User: Which surface of the target does this minibinder cover? The target is elongation factor P from unclassified Enterobacteriaceae.

Target sequence: MINYSSNNFKIGMKFIFLNQPYIIENNEFVKPGKGQAFVRIKMRNLITKKLIDKTFKSTDNLDTADILEKKLKYLYNEKNNFYYFMYENNFEQIMIDNQIIKNKKKWLIPQYNYIITFWNQLPIFLTLPNFIRLKVINTDFVVKGNTIINHNKQAIISNGELIKVPSFIKVGDLIKIDIRKKKYISRYKL

Starting binder: SEEEREREREEREAERLSRELERRGGPGALEEVRNALRRSGRRGPRPFIAQARALFTIEEERLAQ

Computed backbone of the complex, before any changes:
């Protein structure tokens, strides 16, 4: 078990607070003219992702949180409840519960890589990539000569989602998508 | 039944992938997959199919480097 005094807090450190793991996202050391020095911290709960502000005395200590992030390959799910991932180094499979996956399941593509966060060797969070590569499975045909500049059309991508794409996109194209904005970014070369 | 047809499709695919694993990596490649499934406590055609496909993807990623 490792701890640090609040004087040594740095952005990115992971600590236990109220029996839950947090990461420091911002800190400010304050030394007033009167009174004791203190540190103001913006910390994010690694399970709930809620951000909180806390003030610690310069002499306070926090225990470090045992946090590990690993890249795993998604394989398949059973009954939309049990999601199986594989470690690339030893090919062992682990199960991630739907409580962790939740609404992210539509972005889980077999054989694609995802980051899983572990606390004390148990999974607590799945991080989706910012961008994902998916194939267009259906879209409107654009009649030559009828396209107006900046006109977008709907496309169905391989996970079933609808997204607006430029008119030059065709069925079979591989496209880069911003997951957070659900927006087309670019087309990959064949 | 629909469930029986799906199981039959999965078993045929697992057999196809078994042959492909042996073709690409020899007799030891299939046994390595079986051992990893055993260590993970996974049984049946579906975990096998998923792992075999993931291994082919990893191989392709390495060759593209």
């Amino acid at each position: 078990m490792i701890n640090y005094s609040s004087n040594n807090f740095k952005i990115g450190m992971k600590f236990i607070f109220l029996n839950q793991p947090y990461i420091i996202e911002n800190n400010e050391f304050v030394k007033p003219g009167k009174g004791q020095a203190f540190v103001r911290i913006k910390m994010r709960n690694l399970i709930t992702k809620k951000l909180i502000d806390k003030t610690f005395k310069s002499t306070d200590n926090l225990d470090t949180a045992d946090i590990l992030e690993k890249k795993l390959k998604y394989l398949y799910n059973e009954k939309n409840n049990f999601y199986y991932f594989m470690y690339e180094n030893n090919f062992e499979q682990i199960m991630i519960d739907n409580q962790i996956i939740k609404n992210k399941k539509k972005w889980l593509i077999p054989q694609y890589n995802y980051i899983i966060t572990f606390w004390n060797q148990l999974p607590i969070f799945l991080t989706l990539p910012n961008f994902i590569r998916l194939k267009v499975i259906n879209t409107d045909f654009v009649v030559k000569g009828n396209t107006i500049i900046n006109h977008n059309k709907q496309a169905i991508i391989s996970n079933g989602e609808l997204i607006k794409v430029p008119s030059f996109i065709k069925v079979g194209d591989l496209i880069k998508i911003d997951i957070r904005k659900k927006k087309y970014i670019s087309r990959y070369k064949l | 039944s629909e469930e029986e047809r799906e199981r039959e499709r999965e078993e045929r695919e697992a057999e196809r992938l078994s042959r492909e694993l042996e073709r690409r990596g020899g007799p030891g490649a299939l046994e390595e997959v079986r051992n990893a499934l055993r260590r993970s406590g996974r049984r049946g055609p579906r975990p096998f199919i998923a792992q075999a496909r993931a291994l082919f993807t990893i191989e392709e990623e390495r060759l593209a480097q």

Expert: It covers a patch of strands and a loop, where aromatic and other hydrophobic side chains lie among polar and charged ones. The 65-residue binder meets it with helices 2 and 3 and the loop between them. All structures and outcomes here are computed predictions rather than measurements, so real binding may differ.

User: What does R46K+L55V do?

Expert: Both edits are in helix 3, where R46 rests on target Y76 and hydrogen-bonds to the N77 backbone, while L55 lies against target F91. The modelled interaction gets stronger, and this mutant becomes the working design. K46 and V55 keep the same partners, so the contacts do not explain the gain, and neither edit can be credited alone.

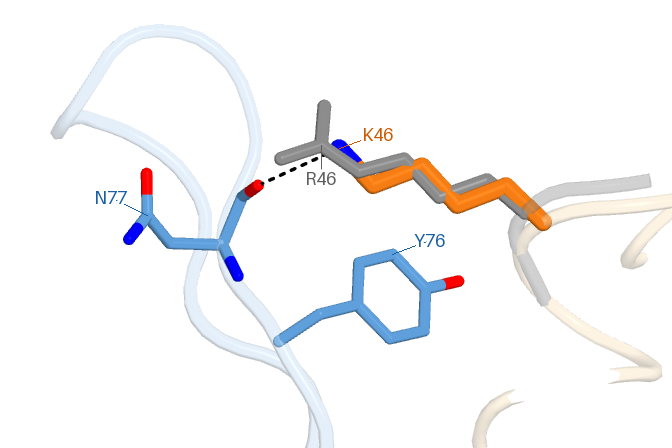
R46K beside target Y76 and N77, with the old side chain gray, the new one orange and target residues blue. In every panel, a dashed line is a polar contact in that particular model; only those that persist from model to model count as bonds in the text.

User: What about adding Q51A?

Expert: Q51, in helix 3, contacts target M86 and F91 and hydrogen-bonds to Q93 and the F91 backbone. The mutant scores above the working design, so Q51A is carried forward too. Alanine only grazes target M86 and Q93, while binder R42 gains a hydrogen bond to Q93. Perhaps glutamine's bonds do not repay the cost of burying a larger polar group.

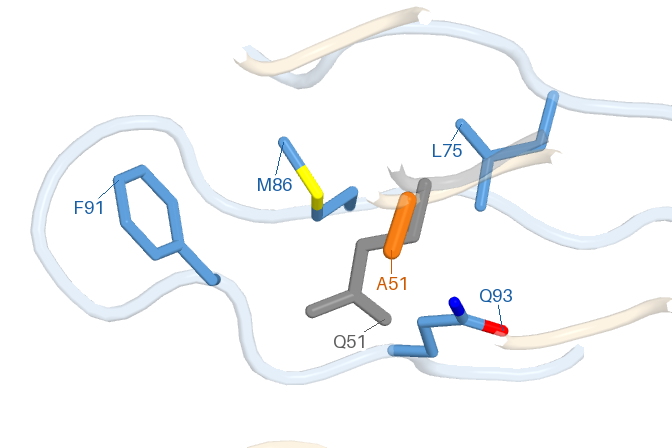
Q51A with target L75, M86, F91 and Q93.

User: How does R39I+S40E fare?

Expert: In helix 2, R39 forms a salt bridge with target E92 and a hydrogen bond to the N90 backbone, while S40 bonds to the target's Q93 backbone. The modelled interaction gets much weaker. I39 has no stable partner, and E40 only brushes target Q93. Losing those polar links probably matters, though the edits cannot be separated.

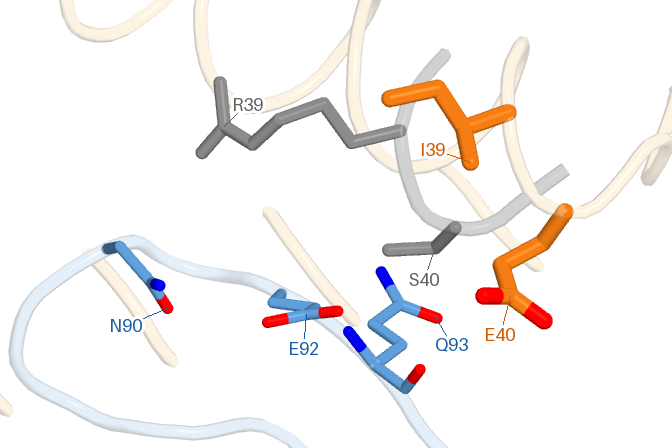
R39I+S40E with target N90, E92 and Q93.

User: And A50I?

Expert: A50, in helix 3, sits against target L75 and Y76. This mutant scores far below the working design. Isoleucine touches the same pair, but binder K46 loses target Y76, and the binder's P47 backbone loses its hydrogen bond to target Q93. The branched side chain seems too bulky for the helix to settle closely.

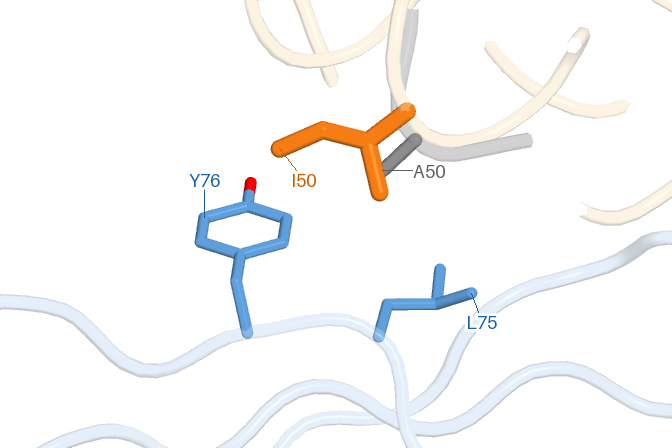
A50I with target L75 and Y76.

User: What happens with A36V+R39F?

Expert: A36, in helix 2, lies against target F91 and E92, a turn from R39 and its links to target N90 and E92. The result is a much weaker modelled interaction. Valine additionally reaches target Q93, but phenylalanine finds no lasting contact, and binder S40 loses Q93. Arginine's removal is a likely cause, though valine could also crowd the site.

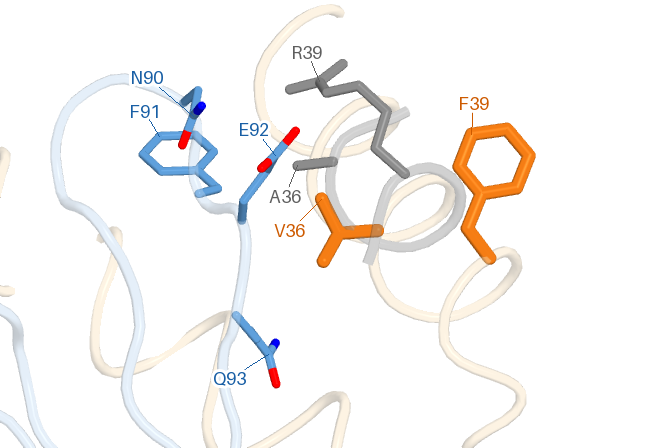
A36V+R39F with target N90, F91, E92 and Q93.

User: What does R42L do in the loop?

Expert: Binder R42 hydrogen-bonds to target Y76, Y84 and Q93, and leans on the latter two. The modelled interaction is essentially unchanged, and the edit is not kept. Leucine still covers Y84 and Q93, while binder K46 gains a salt bridge with target E78, which may offset the missing hydrogen bonds.

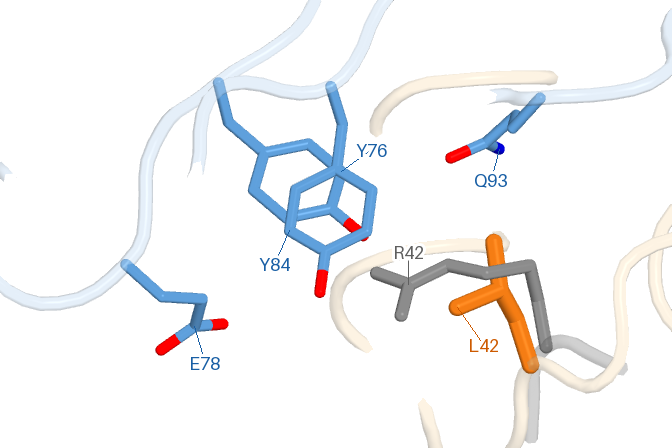
R42L with target Y76, E78, Y84 and Q93.

User: And T57Q?

Expert: T57, in helix 3, touches target K73 and hydrogen-bonds to target Q111. The mutant scores about level with the working design, which keeps threonine. Glutamine bonds to K73 and the Q111 backbone, apparently trading one polar arrangement for a comparable one.

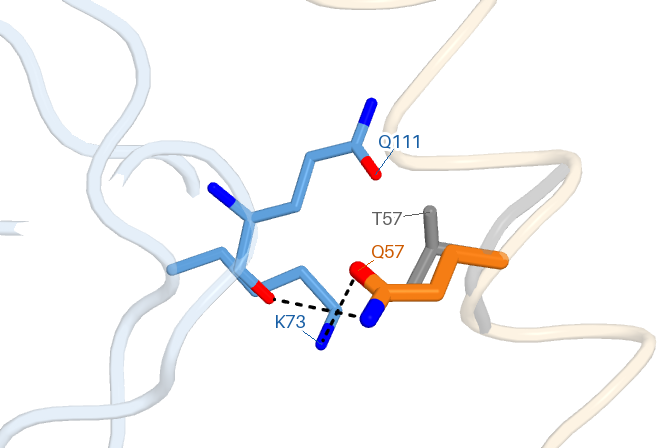
T57Q with target K73 and Q111.

User: What comes of R39E+A50Q?

Expert: Binder R39 pairs with target E92 and bonds to N90, while A50 faces target L75 and Y76. This mutant scores far below the working design. Its placement is too uncertain to describe contacts. Glutamate could repel E92, and glutamine could overfill alanine's space, but both are inferences.

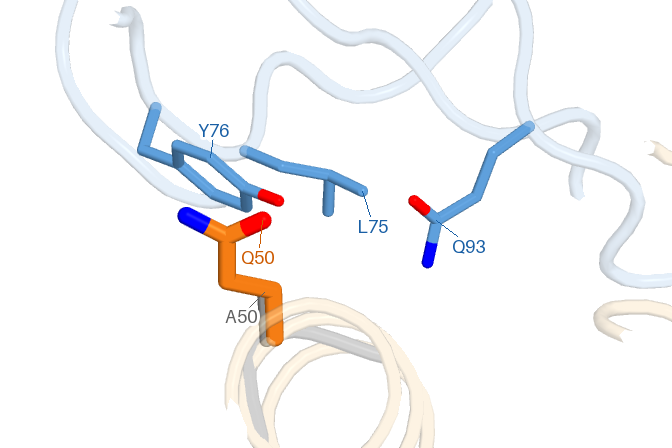
A50Q with target L75, Y76 and Q93, the mutant overlaid on the working design's pose.

User: How about A50Y+I58K?

Expert: Along helix 3, A50 meets target L75 and Y76, and I58 rests against target K73 and E88. The modelled interaction weakens sharply. Tyrosine keeps alanine's partners, but the binder shifts, K58 makes no consistent contact, and binder E61 loses its salt bridge to K73. Bulk at position 50, a positive charge near K73, or both could be responsible.

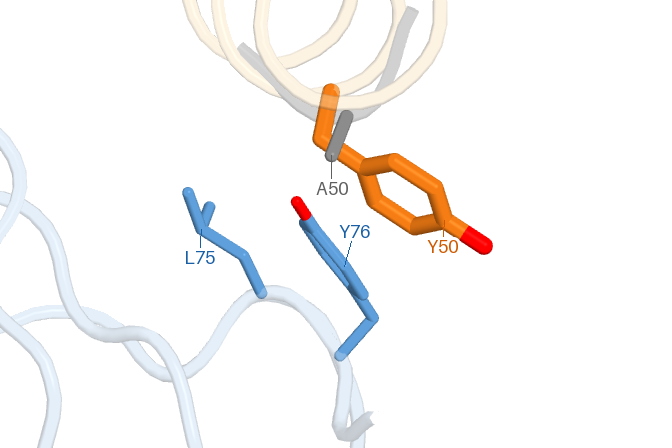
A50Y with target L75 and Y76.

User: What does E32R change?

Expert: E32, in helix 2, lies against target F91. The modelled interaction holds about steady, and the edit is not adopted. Arginine also rests on F91, which suggests that charge matters little for this contact.

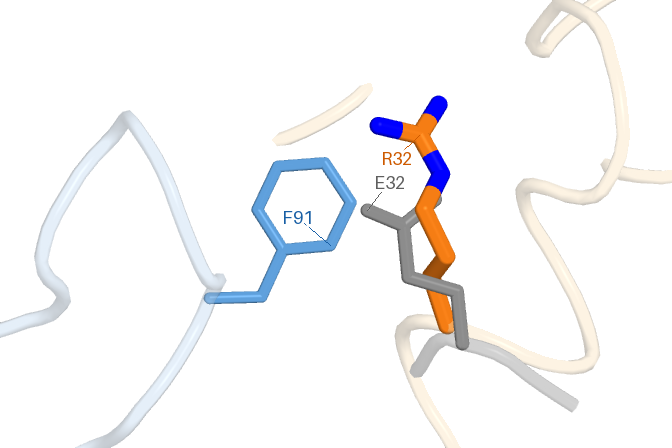
E32R with target F91.

User: And A50S?

Expert: This replaces the binder's alanine against target L75 and Y76. The mutant scores on a par with the working design, so alanine stays. Serine preserves both contacts. Set beside isoleucine's result, that points to small size mattering more here than hydrophobicity.

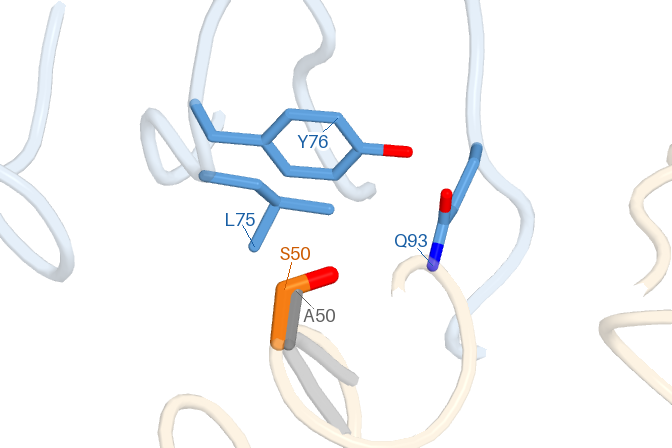
A50S with target L75, Y76 and Q93.

User: What about E32A+L37Y?

Expert: In helix 2, E32 contacts target F91, and L37 only skims target Q93. The modelled interaction gets weaker. Alanine still reaches F91, while tyrosine has no settled target contact. Binder R39 and S40 lose their hydrogen bonds to the target backbone, so the pair may disturb how this helix sits.

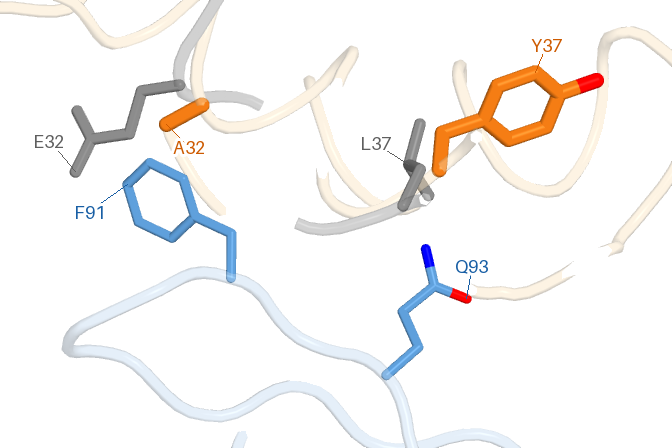
E32A+L37Y with target F91 and Q93.

User: How does V33L+S40N turn out?

Expert: V33, also in helix 2, has only a glancing contact with target F91, while S40 sits against target Q93 and bonds to its backbone. The mutant scores far below the working design, and no reliable placement is predicted. Asparagine may be too large for serine's close approach, though leucine could contribute too.

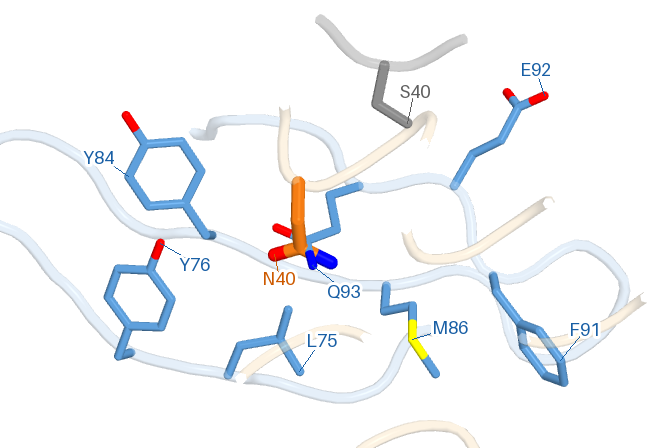
S40N overlaid on the working design's pose, with target residues including F91, E92 and Q93.

User: What happens with A36S+R39A?

Expert: Binder A36 touches target F91 and E92, and R39 links to target N90 and E92. The modelled interaction becomes far weaker. Serine adds a hydrogen bond to the F91 backbone, but A39 has no persistent partner, and binder R42 loses target Q93. The new bond probably cannot replace arginine's reach and charge.

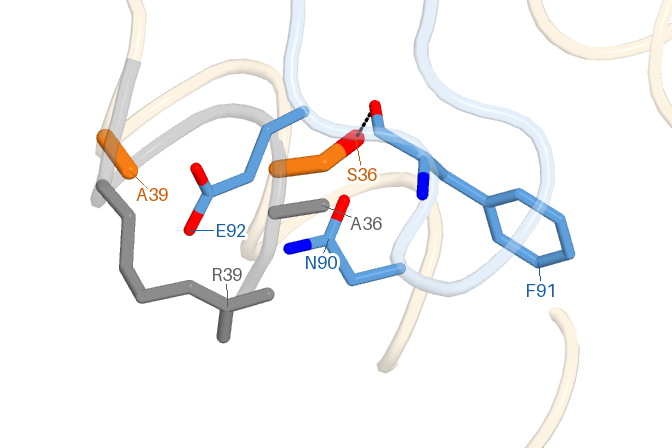
A36S+R39A with target N90, F91 and E92.

User: And A54S+I58Q?

Expert: In helix 3, A54 rests on target M86, and I58 on target K73 and E88. This mutant scores far below the working design. Its position on the target is uncertain, leaving the new contacts unknown. Both edits make nonpolar side chains polar, which may be costly against methionine and the carbon stems of lysine and glutamate.

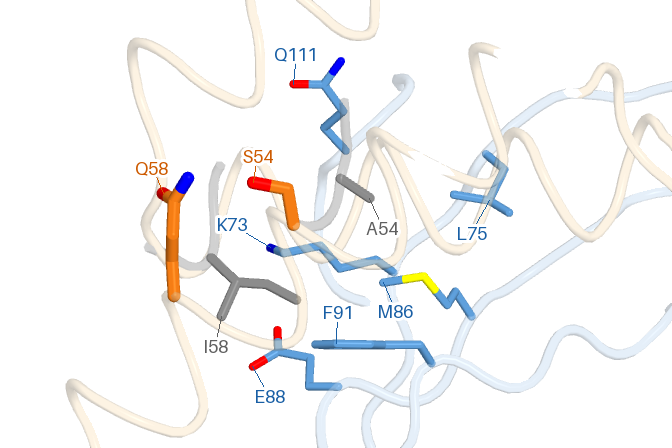
A54S+I58Q overlaid on the working design's pose, with target residues including K73, M86 and E88.

User: Which design is best overall?

Expert: The one carrying R46K+Q51A+L55V, which scores far above the start and has a confidently predicted interface.

Final binder: SEEEREREREEREAERLSRELERRGGPGALEEVRNALRRSGRRGPKPFIAAARAVFTIEEERLAQ

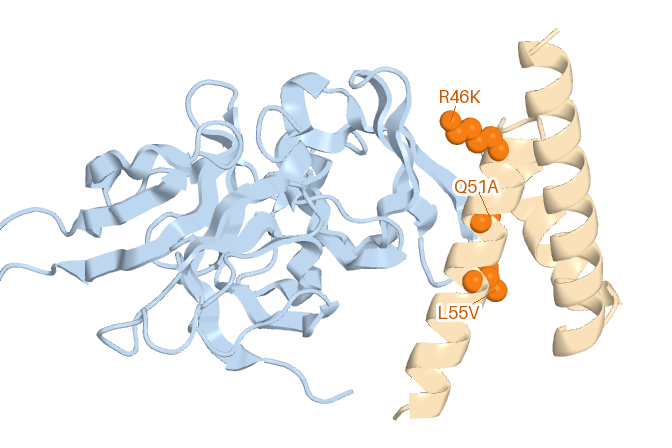
The whole final complex, with the target pale blue, the binder pale orange and the side chains changed by R46K+Q51A+L55V as orange spheres.

User: What does this target want from a binder?

Expert: The predictions favor small side chains where helix 3 crosses target L75, Y76 and M86: alanine or serine at binder position 50, and alanine over glutamine at 51. Around them, the best design sets K46 on target Y76, A54 on target M86, V55 on target F91, and I58 against target K73 and E88, though these positions change only in pairs.

On helix 2, the predictions favor arginine at 39, reaching target E92 and the N90 backbone, and serine at 40, bonding to the target's Q93 backbone. Every mutant replacing either scores far lower, although each carries a second edit. Binder positions 32, 42 and 57 are more forgiving, accepting arginine, leucine and glutamine respectively.

The changes to avoid, by these predictions, are bulk at binder position 50 and, less certainly, losing the polar links at 39 and 40 or making 54 and 58 polar together.